# Fitting a Nanobody to an HMA Domain, One Mutation at a Time

The target is an HMA domain-containing protein from Bacteroidota, and the binder is a nanobody. Both are numbered sequentially from the first residue shown, not by an antibody scheme.

Target sequence: MAQQIKLKTNVKCGACVTAITPAMNALNASHWEVDLKSPDRILTVEGETAAAEIMAALEKSGYKGESI
Starting nanobody: QVKLEESGGGLVQAGGSLRLSCAASGRSLDDYDYGWFRQTPGKERELVAAISSSGDYTHYADSVKGRFTISRDNAKSTVYLQMNSLKPEDTAVYYCAAVDEENLKPYWGPGTQVTVSS

Predicted complex (target, then binder):
Amino acid sequence: MAQQIKLKTNVKCGACVTAITPAMNALNASHWEVDLKSPDRILTVEGETAAAEIMAALEKSGYKGESI
Amino acid sequence: QVKLEESGGGLVQAGGSLRLSCAASGRSLDDYDYGWFRQTPGKERELVAAISSSGDYTHYADSVKGRFTISRDNAKSTVYLQMNSLKPEDTAVYYCAAVDEENLKPYWGPGTQVTVSS
């Protein structure tokens, strides 16, 4: 079964999603998406990626994530 | 499809200012979030500043906070980047990006060179 991890983020808009995309695509994840309609900007990541790796990818891109 | 063209780049001494413009055509400015990105040779594009379609949200890279300001003028279909207190490390090709939040596909302009001399 694919694992699913959700994080609160400070990703605010579509250009912010573009900004994080290179680091997120470098993760070993089968899927990721940001819910820009949610107030917490929830990032969902599926696959064999640890929460710490996801948080590091966000920080490398200038953003922050918080485990739910 | 939206079409983007940047202008306002050039050579400036450290401590100087430039204002970049990104003219959008083909679609309403309201349909897109916008970002200014920059790229140096051998590195990936990095976000400099972003502004939401409504203008309610802005984001700045830590390296430019307090020096750069993104804005939009819907009547002119233009997004601006005011760059103050420029440093040599700000030297890059600056790209405007338009992003449709429904599909998150970025549309890029051709870029404008900014060179900051010491």

HMA domains are small folds best known for binding metal ions, often through a pair of cysteines in a short loop. Here the nanobody sits over that region, target Cys13 to Cys16, and the helix that follows. Its Asp33, in CDR1, packs against target Cys13 and Gly14 and hydrogen-bonds to the backbone of Gly14. Val99 in CDR3 covers Gly14 and Ala15. Framework residues Phe37, Leu47 and Trp108, with Pro106 of CDR3, lie on target Thr18 and Ala19. At the edge, CDR2 residues Tyr57 and His59 meet target Lys12 and Tyr63, while CDR3 residues Glu101 and Leu104 reach Leu36 and Val17.

Structures and outcomes alike are computed; nobody has tested any of these effects at the bench. Each round changes the working design, the best version so far, and compares the result with it.

## Round 1: G35F

Gly35 lies in CDR1, where it makes only slight contact with target Ala15. The mutation puts a large aromatic ring in place of no side chain at all.

Here is the call for G35F: predicted binding is far down. The model no longer settles on a reliable placement for Phe35. The likely reason is size, since a bulky ring needs room that a glycine does not. The working design stays as it was.

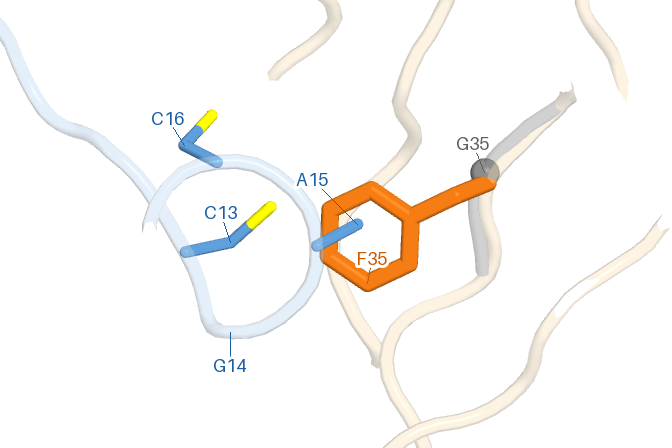
Close-up of G35F laid onto the earlier design's pose, with the old side chain gray, the new one orange and target residues Cys13, Gly14, Ala15 and Cys16 blue. Dashes in these pictures mark polar contacts in a single prediction; the discussion ignores those that don't recur across predictions.

## Round 2: L29I, Y57D and T58I

Three mutations arrive together. Leu29, in CDR1, has no steady contact with the target. In CDR2, Tyr57 packs on target Lys12, and Thr58 hydrogen-bonds to Lys12 through its own backbone.

For the triple variant, binding to the target probably improves. Asp57 now forms a salt bridge with target Arg41, while Ile58 keeps only a light touch on Lys12. Nearby, His59 gains packing on Lys12 and Cys16, though Leu104 loses its packing on Val17. An acid facing a basic patch is a plausible source of the gain, but the three changes cannot be separated here. All three are carried forward.

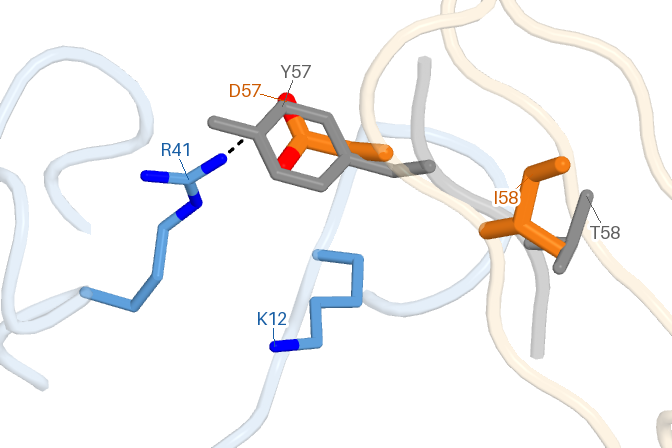
Close-up of Y57D and T58I beside target residues Lys12 and Arg41.

## Round 3: K105E

Lys105 sits in CDR3 without a steady target contact. The mutation reverses its charge.

Of the two, the working design and the K105E variant, the better predicted binder is neither. Glu105 makes no steady contact either, which fits a side chain too far from the target for its charge to matter much. The working design keeps Lys105.

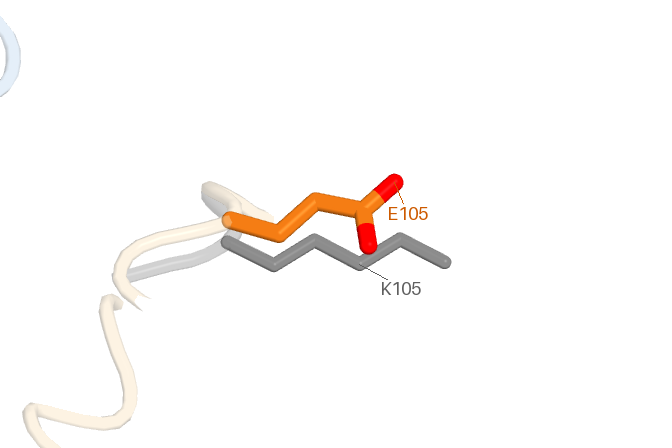
Close-up of K105E, with no target residue close enough to be drawn.

## Round 4: D33N and D57Q

Both mutations replace an acid with a neutral amide. Asp33 packs on target Cys13 and Gly14 and hydrogen-bonds to the Gly14 backbone; Asp57 holds its salt bridge with Arg41.

The pair is expected to leave the nanobody a much weaker binder. Asn33 still packs on Cys13 and Gly14 but loses the hydrogen bond. Gln57 packs on Lys12 and keeps a hydrogen bond to Arg41, without the charge pairing. Glu101 also comes away from target Leu36. Lost negative charge probably contributes, though the shares of the two positions remain unknown. Neither mutation is kept.

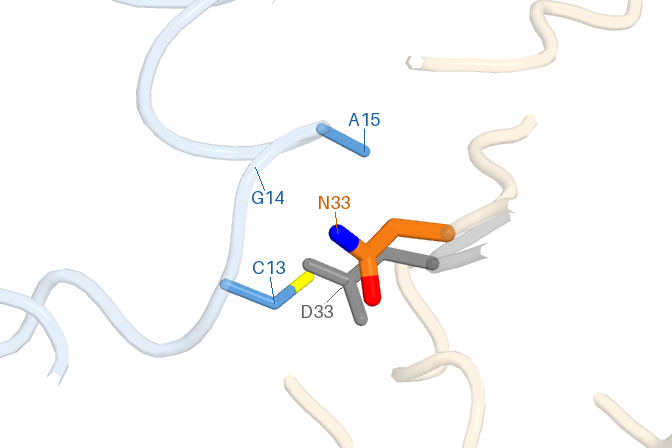
Close-up of D33N beside target residues Cys13, Gly14 and Ala15.

## Round 5: I51M

Ile51 is a CDR2 residue that just grazes target Cys13. Methionine is also hydrophobic, but longer and more flexible.

Here is the call for I51M: predicted binding is up. Met51 touches Cys13 as lightly as Ile51 did, so the contacts do not explain the gain. The mutation joins the working design all the same.

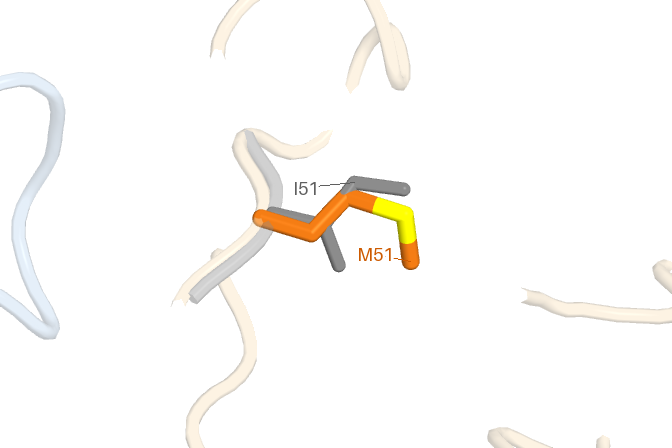
Close-up of I51M, with no target residue close enough to be drawn.

## Round 6: D57N

This round tests position 57 alone. Asp57 is in its salt bridge with target Arg41, and asparagine has nearly the same size but no charge.

For the D57N variant, binding to the target probably deteriorates. Asn57 packs on Lys12, but the salt bridge is gone. With size almost constant, the missing charge is the likeliest cause. Asp57 stays.

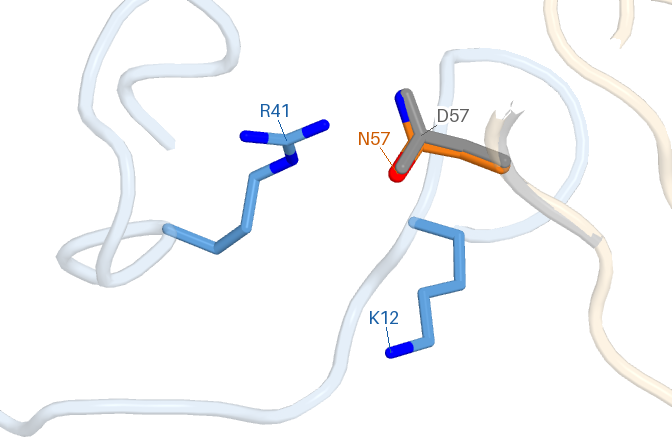
Close-up of D57N beside target residues Lys12 and Arg41.

## Round 7: D33E and I58L

Asp33, with its packing on Cys13 and Gly14 and its hydrogen bond to the Gly14 backbone, becomes the longer acid glutamate. Ile58, lightly touching Lys12, becomes leucine.

Of the two, the working design and the double variant, the better predicted binder is the working design, by a wide margin. Neither new side chain is placed with confidence. Glutamate keeps the charge, so its extra length may be the problem, but this pair cannot show which mutation does the damage. Both are dropped.

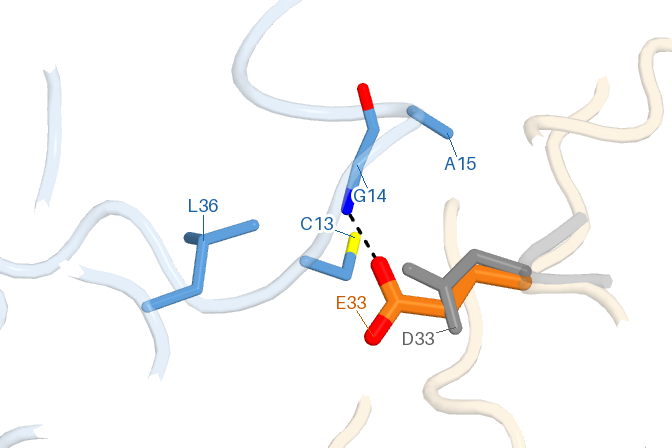
Close-up of D33E beside target residues Cys13, Gly14, Ala15 and Leu36.

## Round 8: L104Y

Leu104, in CDR3, makes slight contacts with target Gly14, Val17 and Leu36. Tyrosine brings a larger ring and a polar hydroxyl.

L104Y leaves the nanobody a much weaker binder, according to the model. Tyr104 actually packs more firmly on Gly14 and Leu36, while Glu101 loses its packing on Leu36. The added contact evidently does not pay for itself, perhaps because the bigger side chain disturbs its surroundings. Leu104 remains.

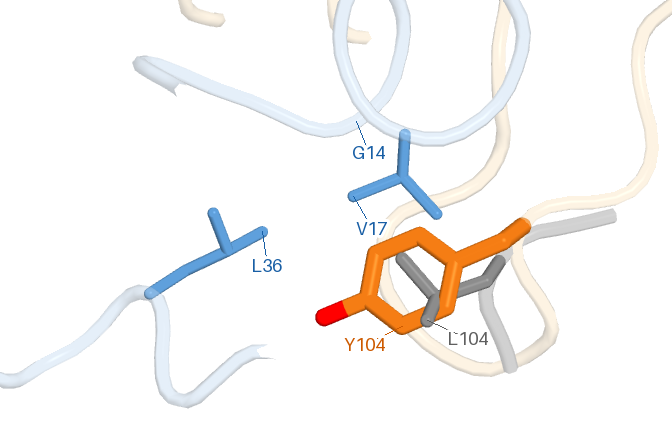
Close-up of L104Y beside target residues Gly14, Val17 and Leu36.

## Round 9: D33N, D57L and I58L

Asp33 and Asp57 both lose their charge, the first to asparagine and the second to leucine, and Ile58 becomes leucine. At stake are the hydrogen bond to Gly14, the salt bridge with Arg41 and a light touch on Lys12.

Here is the call for this trio: predicted binding is sharply down. None of the three new residues has a trustworthy position. Removing two acids beside basic target residues is a reasonable suspect, but no single mutation can be blamed. The working design is unchanged.

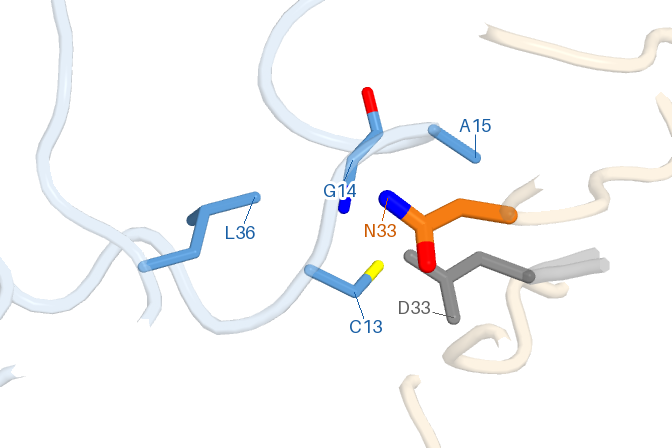
Close-up of D33N beside target residues Cys13, Gly14, Ala15 and Leu36.

## Round 10: S52I and L104I

Ser52, in CDR2, brushes target Cys13, and Leu104 lightly meets Gly14, Val17 and Leu36. Both become isoleucine.

For the double variant, binding to the target probably deteriorates, and by a lot. The model gives no dependable placement for either isoleucine. Ile52 is bulkier and less polar than serine, while Ile104 alters only the shape of a hydrophobic side chain; which one matters more is unresolved. Neither is retained.

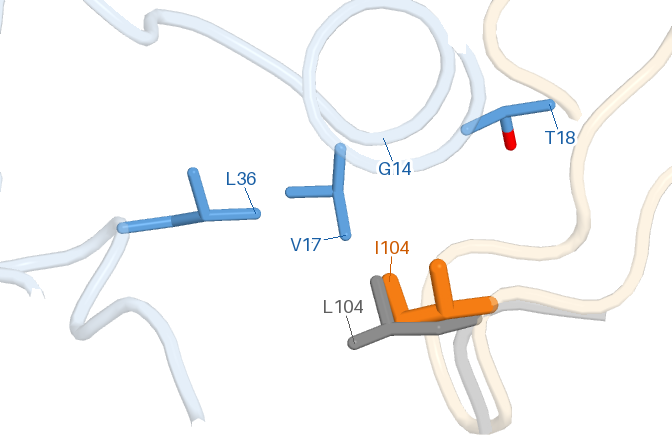
Close-up of L104I beside target residues Gly14, Val17, Thr18 and Leu36.

## Round 11: Y34M and L104Y

Tyr34, a CDR1 residue grazing target Ala15, becomes methionine. Leu104, with its light contacts to Gly14, Val17 and Leu36, becomes tyrosine again.

Of the two, the working design and this variant, the better predicted binder is clearly the working design. Met34 touches Ala15 no more than Tyr34 did. Tyr104 again packs on Gly14 and Leu36, and Glu101 again leaves Leu36. The outcome resembles L104Y alone, so Tyr104 is the likelier culprit. Both mutations are set aside.

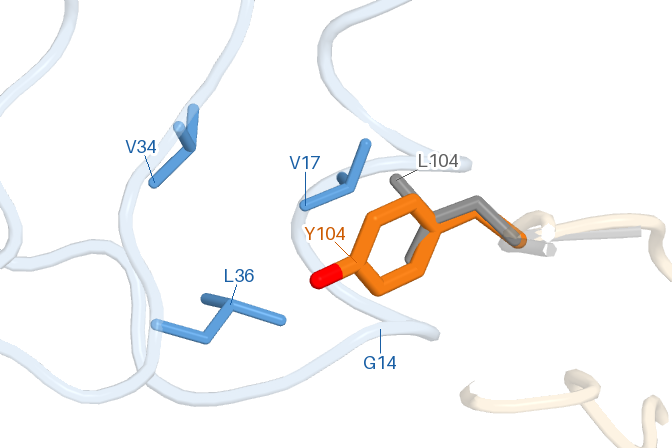
Close-up of L104Y beside target residues Gly14, Val17, Val34 and Leu36.

## Round 12: Y34M and S52G

Y34M returns, now with Ser52 trimmed to glycine. The old residues make only light contacts, Tyr34 with target Ala15 and Ser52 with Cys13.

This pair is predicted to leave the nanobody a stronger binder. Met34 and Gly52 touch the target as faintly as before. Elsewhere, Asp57 adds packing on Lys12 to its salt bridge, and Glu101 loses Leu36. The closer approach of Asp57 to a basic residue may help, but the credit cannot be divided between the two mutations. Both enter the working design.

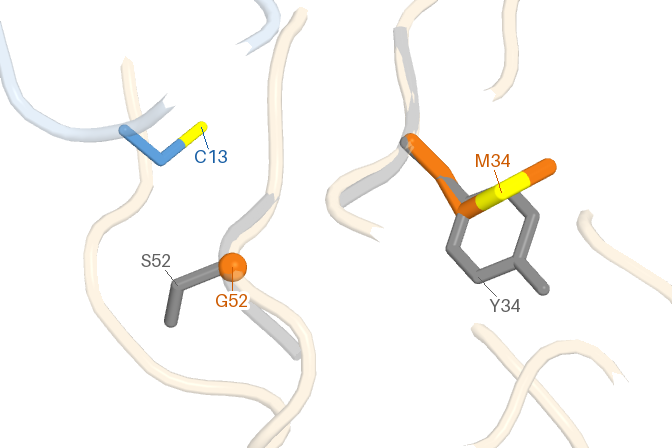
Close-up of Y34M and S52G beside target residue Cys13.

## Round 13: I58T

Ile58, lightly touching target Lys12, goes back to the threonine of the starting sequence.

Here is the call for I58T: predicted binding is down. Thr58 makes the same slight contact with Lys12, so the contacts say little. Threonine is smaller and more polar, and this spot may simply favor a greasier side chain. Ile58 stays.

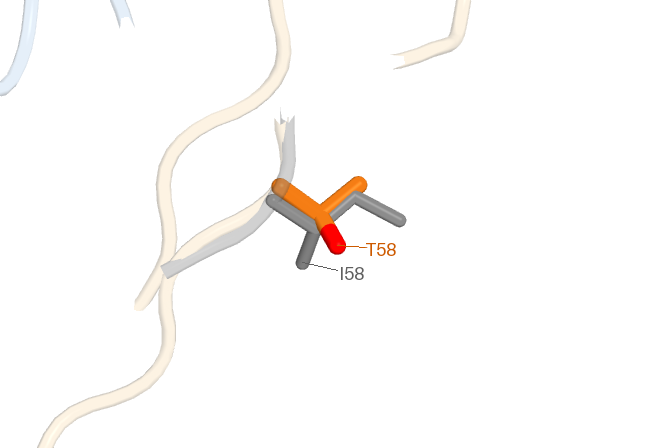
Close-up of I58T, with no target residue close enough to be drawn.

## Round 14: D33E

Here glutamate is tried at position 33 by itself, replacing the aspartate that packs on Cys13 and Gly14 and hydrogen-bonds to the Gly14 backbone.

For the D33E variant, binding to the target probably deteriorates badly. Glu33 has no well-defined position in the model. Since the charge is preserved, the extra length is the probable fault, and this mutation alone could account for the loss in Round 7. Asp33 is kept.

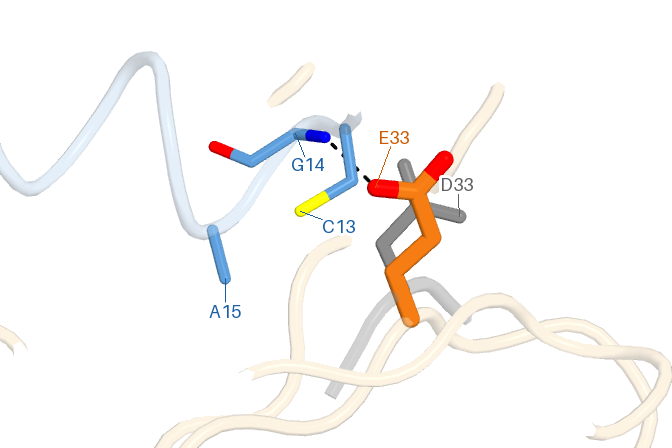
Close-up of D33E beside target residues Cys13, Gly14 and Ala15.

## Round 15: L104G

Leu104 now makes slight contacts with target Gly14, Val17, Thr18 and Leu36. Glycine removes the side chain altogether.

Of the two, the working design and the L104G variant, the better predicted binder is the working design. Gly104 has no steady target contact. Losing a hydrophobic side chain that touches several residues, however lightly, is a sensible explanation. Leu104 holds its place.

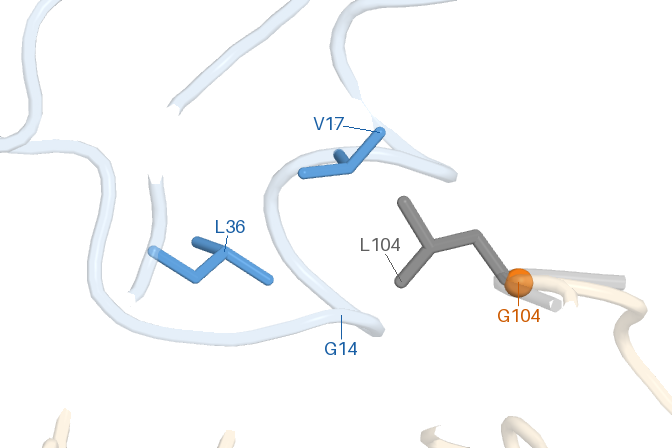
Close-up of L104G beside target residues Gly14, Val17 and Leu36.

## Round 16: A50W and P106L

Ala50, in CDR2, lightly touches target Cys13, Ala15 and Cys16, and becomes tryptophan. Pro106, in CDR3, packs on Thr18 and becomes leucine.

The two together are modelled as leaving the nanobody a far weaker binder. Neither new side chain finds a convincing place. Tryptophan's bulk is an obvious suspect, but the pair does not isolate it. The working design is unaltered.

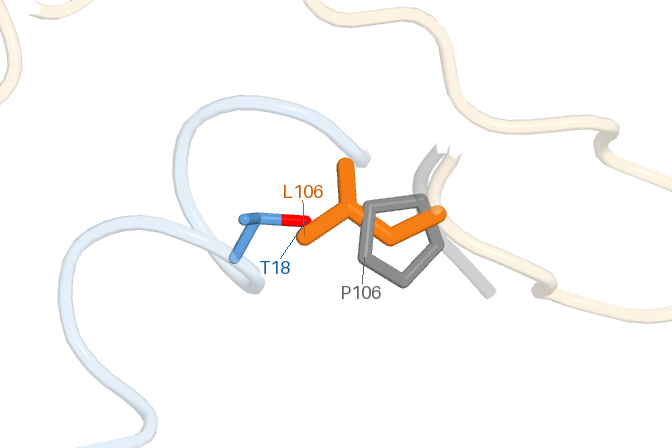
Close-up of P106L laid onto the earlier design's pose, beside target residue Thr18.

## Round 17: A50W

Tryptophan is tried at position 50 without the change at 106. It again replaces the small alanine beside Cys13, Ala15 and Cys16.

Here is the call for A50W: predicted binding is far down. Trp50 has no reliable placement, most likely because the largest side chain is too big for a spot that alanine fills. It could explain the previous loss by itself, leaving the effect of P106L unknown. Ala50 remains.

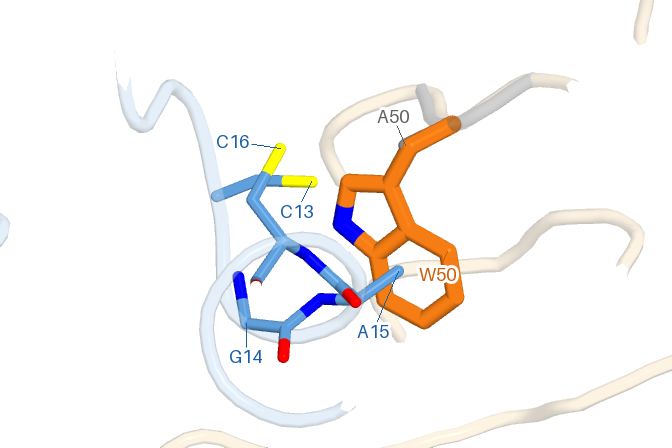
Close-up of A50W laid onto the earlier design's pose, beside target residues Cys13, Gly14, Ala15 and Cys16.

## The final design

The best design is the one from Round 12, carrying L29I, Y34M, I51M, S52G, Y57D and T58I. It is predicted to bind far better than the starting nanobody.

Final nanobody: QVKLEESGGGLVQAGGSLRLSCAASGRSIDDYDMGWFRQTPGKERELVAAMGSSGDDIHYADSVKGRFTISRDNAKSTVYLQMNSLKPEDTAVYYCAAVDEENLKPYWGPGTQVTVSS

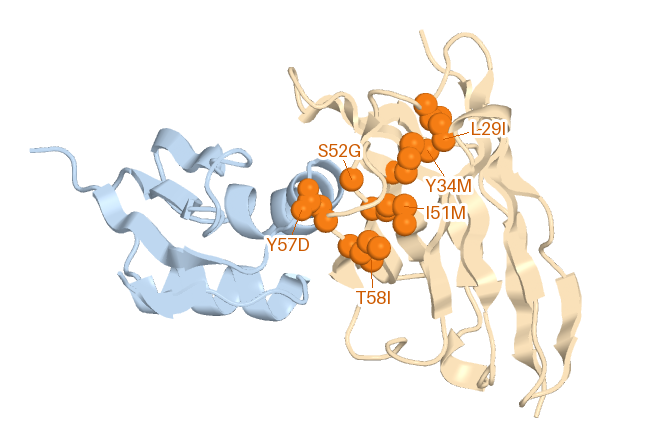
The whole final complex, with the target pale blue, the nanobody pale orange and the side chains that differ from the start shown as orange spheres.

## What this target wants from a binder

The predictions favor an acid of the right length at two places. Asp33 serves the Gly14 backbone beside the target's cysteine loop, and lengthening it to glutamate is costly; asparagine there was tried only in combinations, all of them poor. Asp57 suits target Lys12 and Arg41, and the D57N result suggests that its charge matters, not just its size.

They also favor small residues where the nanobody runs close to the loop. Gly35 and Ala50 should not be exchanged for large aromatics. Gly52 belongs to a successful pair, so its own value is less certain.

Position 104 calls for a medium hydrophobic side chain: leucine is preferred to both tyrosine and glycine, while isoleucine was tested only alongside another change. Isoleucine beats threonine at 58, and methionine beats isoleucine at 51, although contacts explain neither preference. Position 105 tolerates a charge reversal.

The rest of the interface is a hydrophobic surface. Phe37, Leu47, Pro106 and Trp108 cover target Thr18 and Ala19, Val99 covers Gly14 and Ala15, and His59 rests on Lys12, Cys16 and Tyr63. Keeping these is prudent, though none was tested alone. Finally, more contact is not always better: Tyr104 packs more firmly than Leu104 and is still predicted to bind much less well.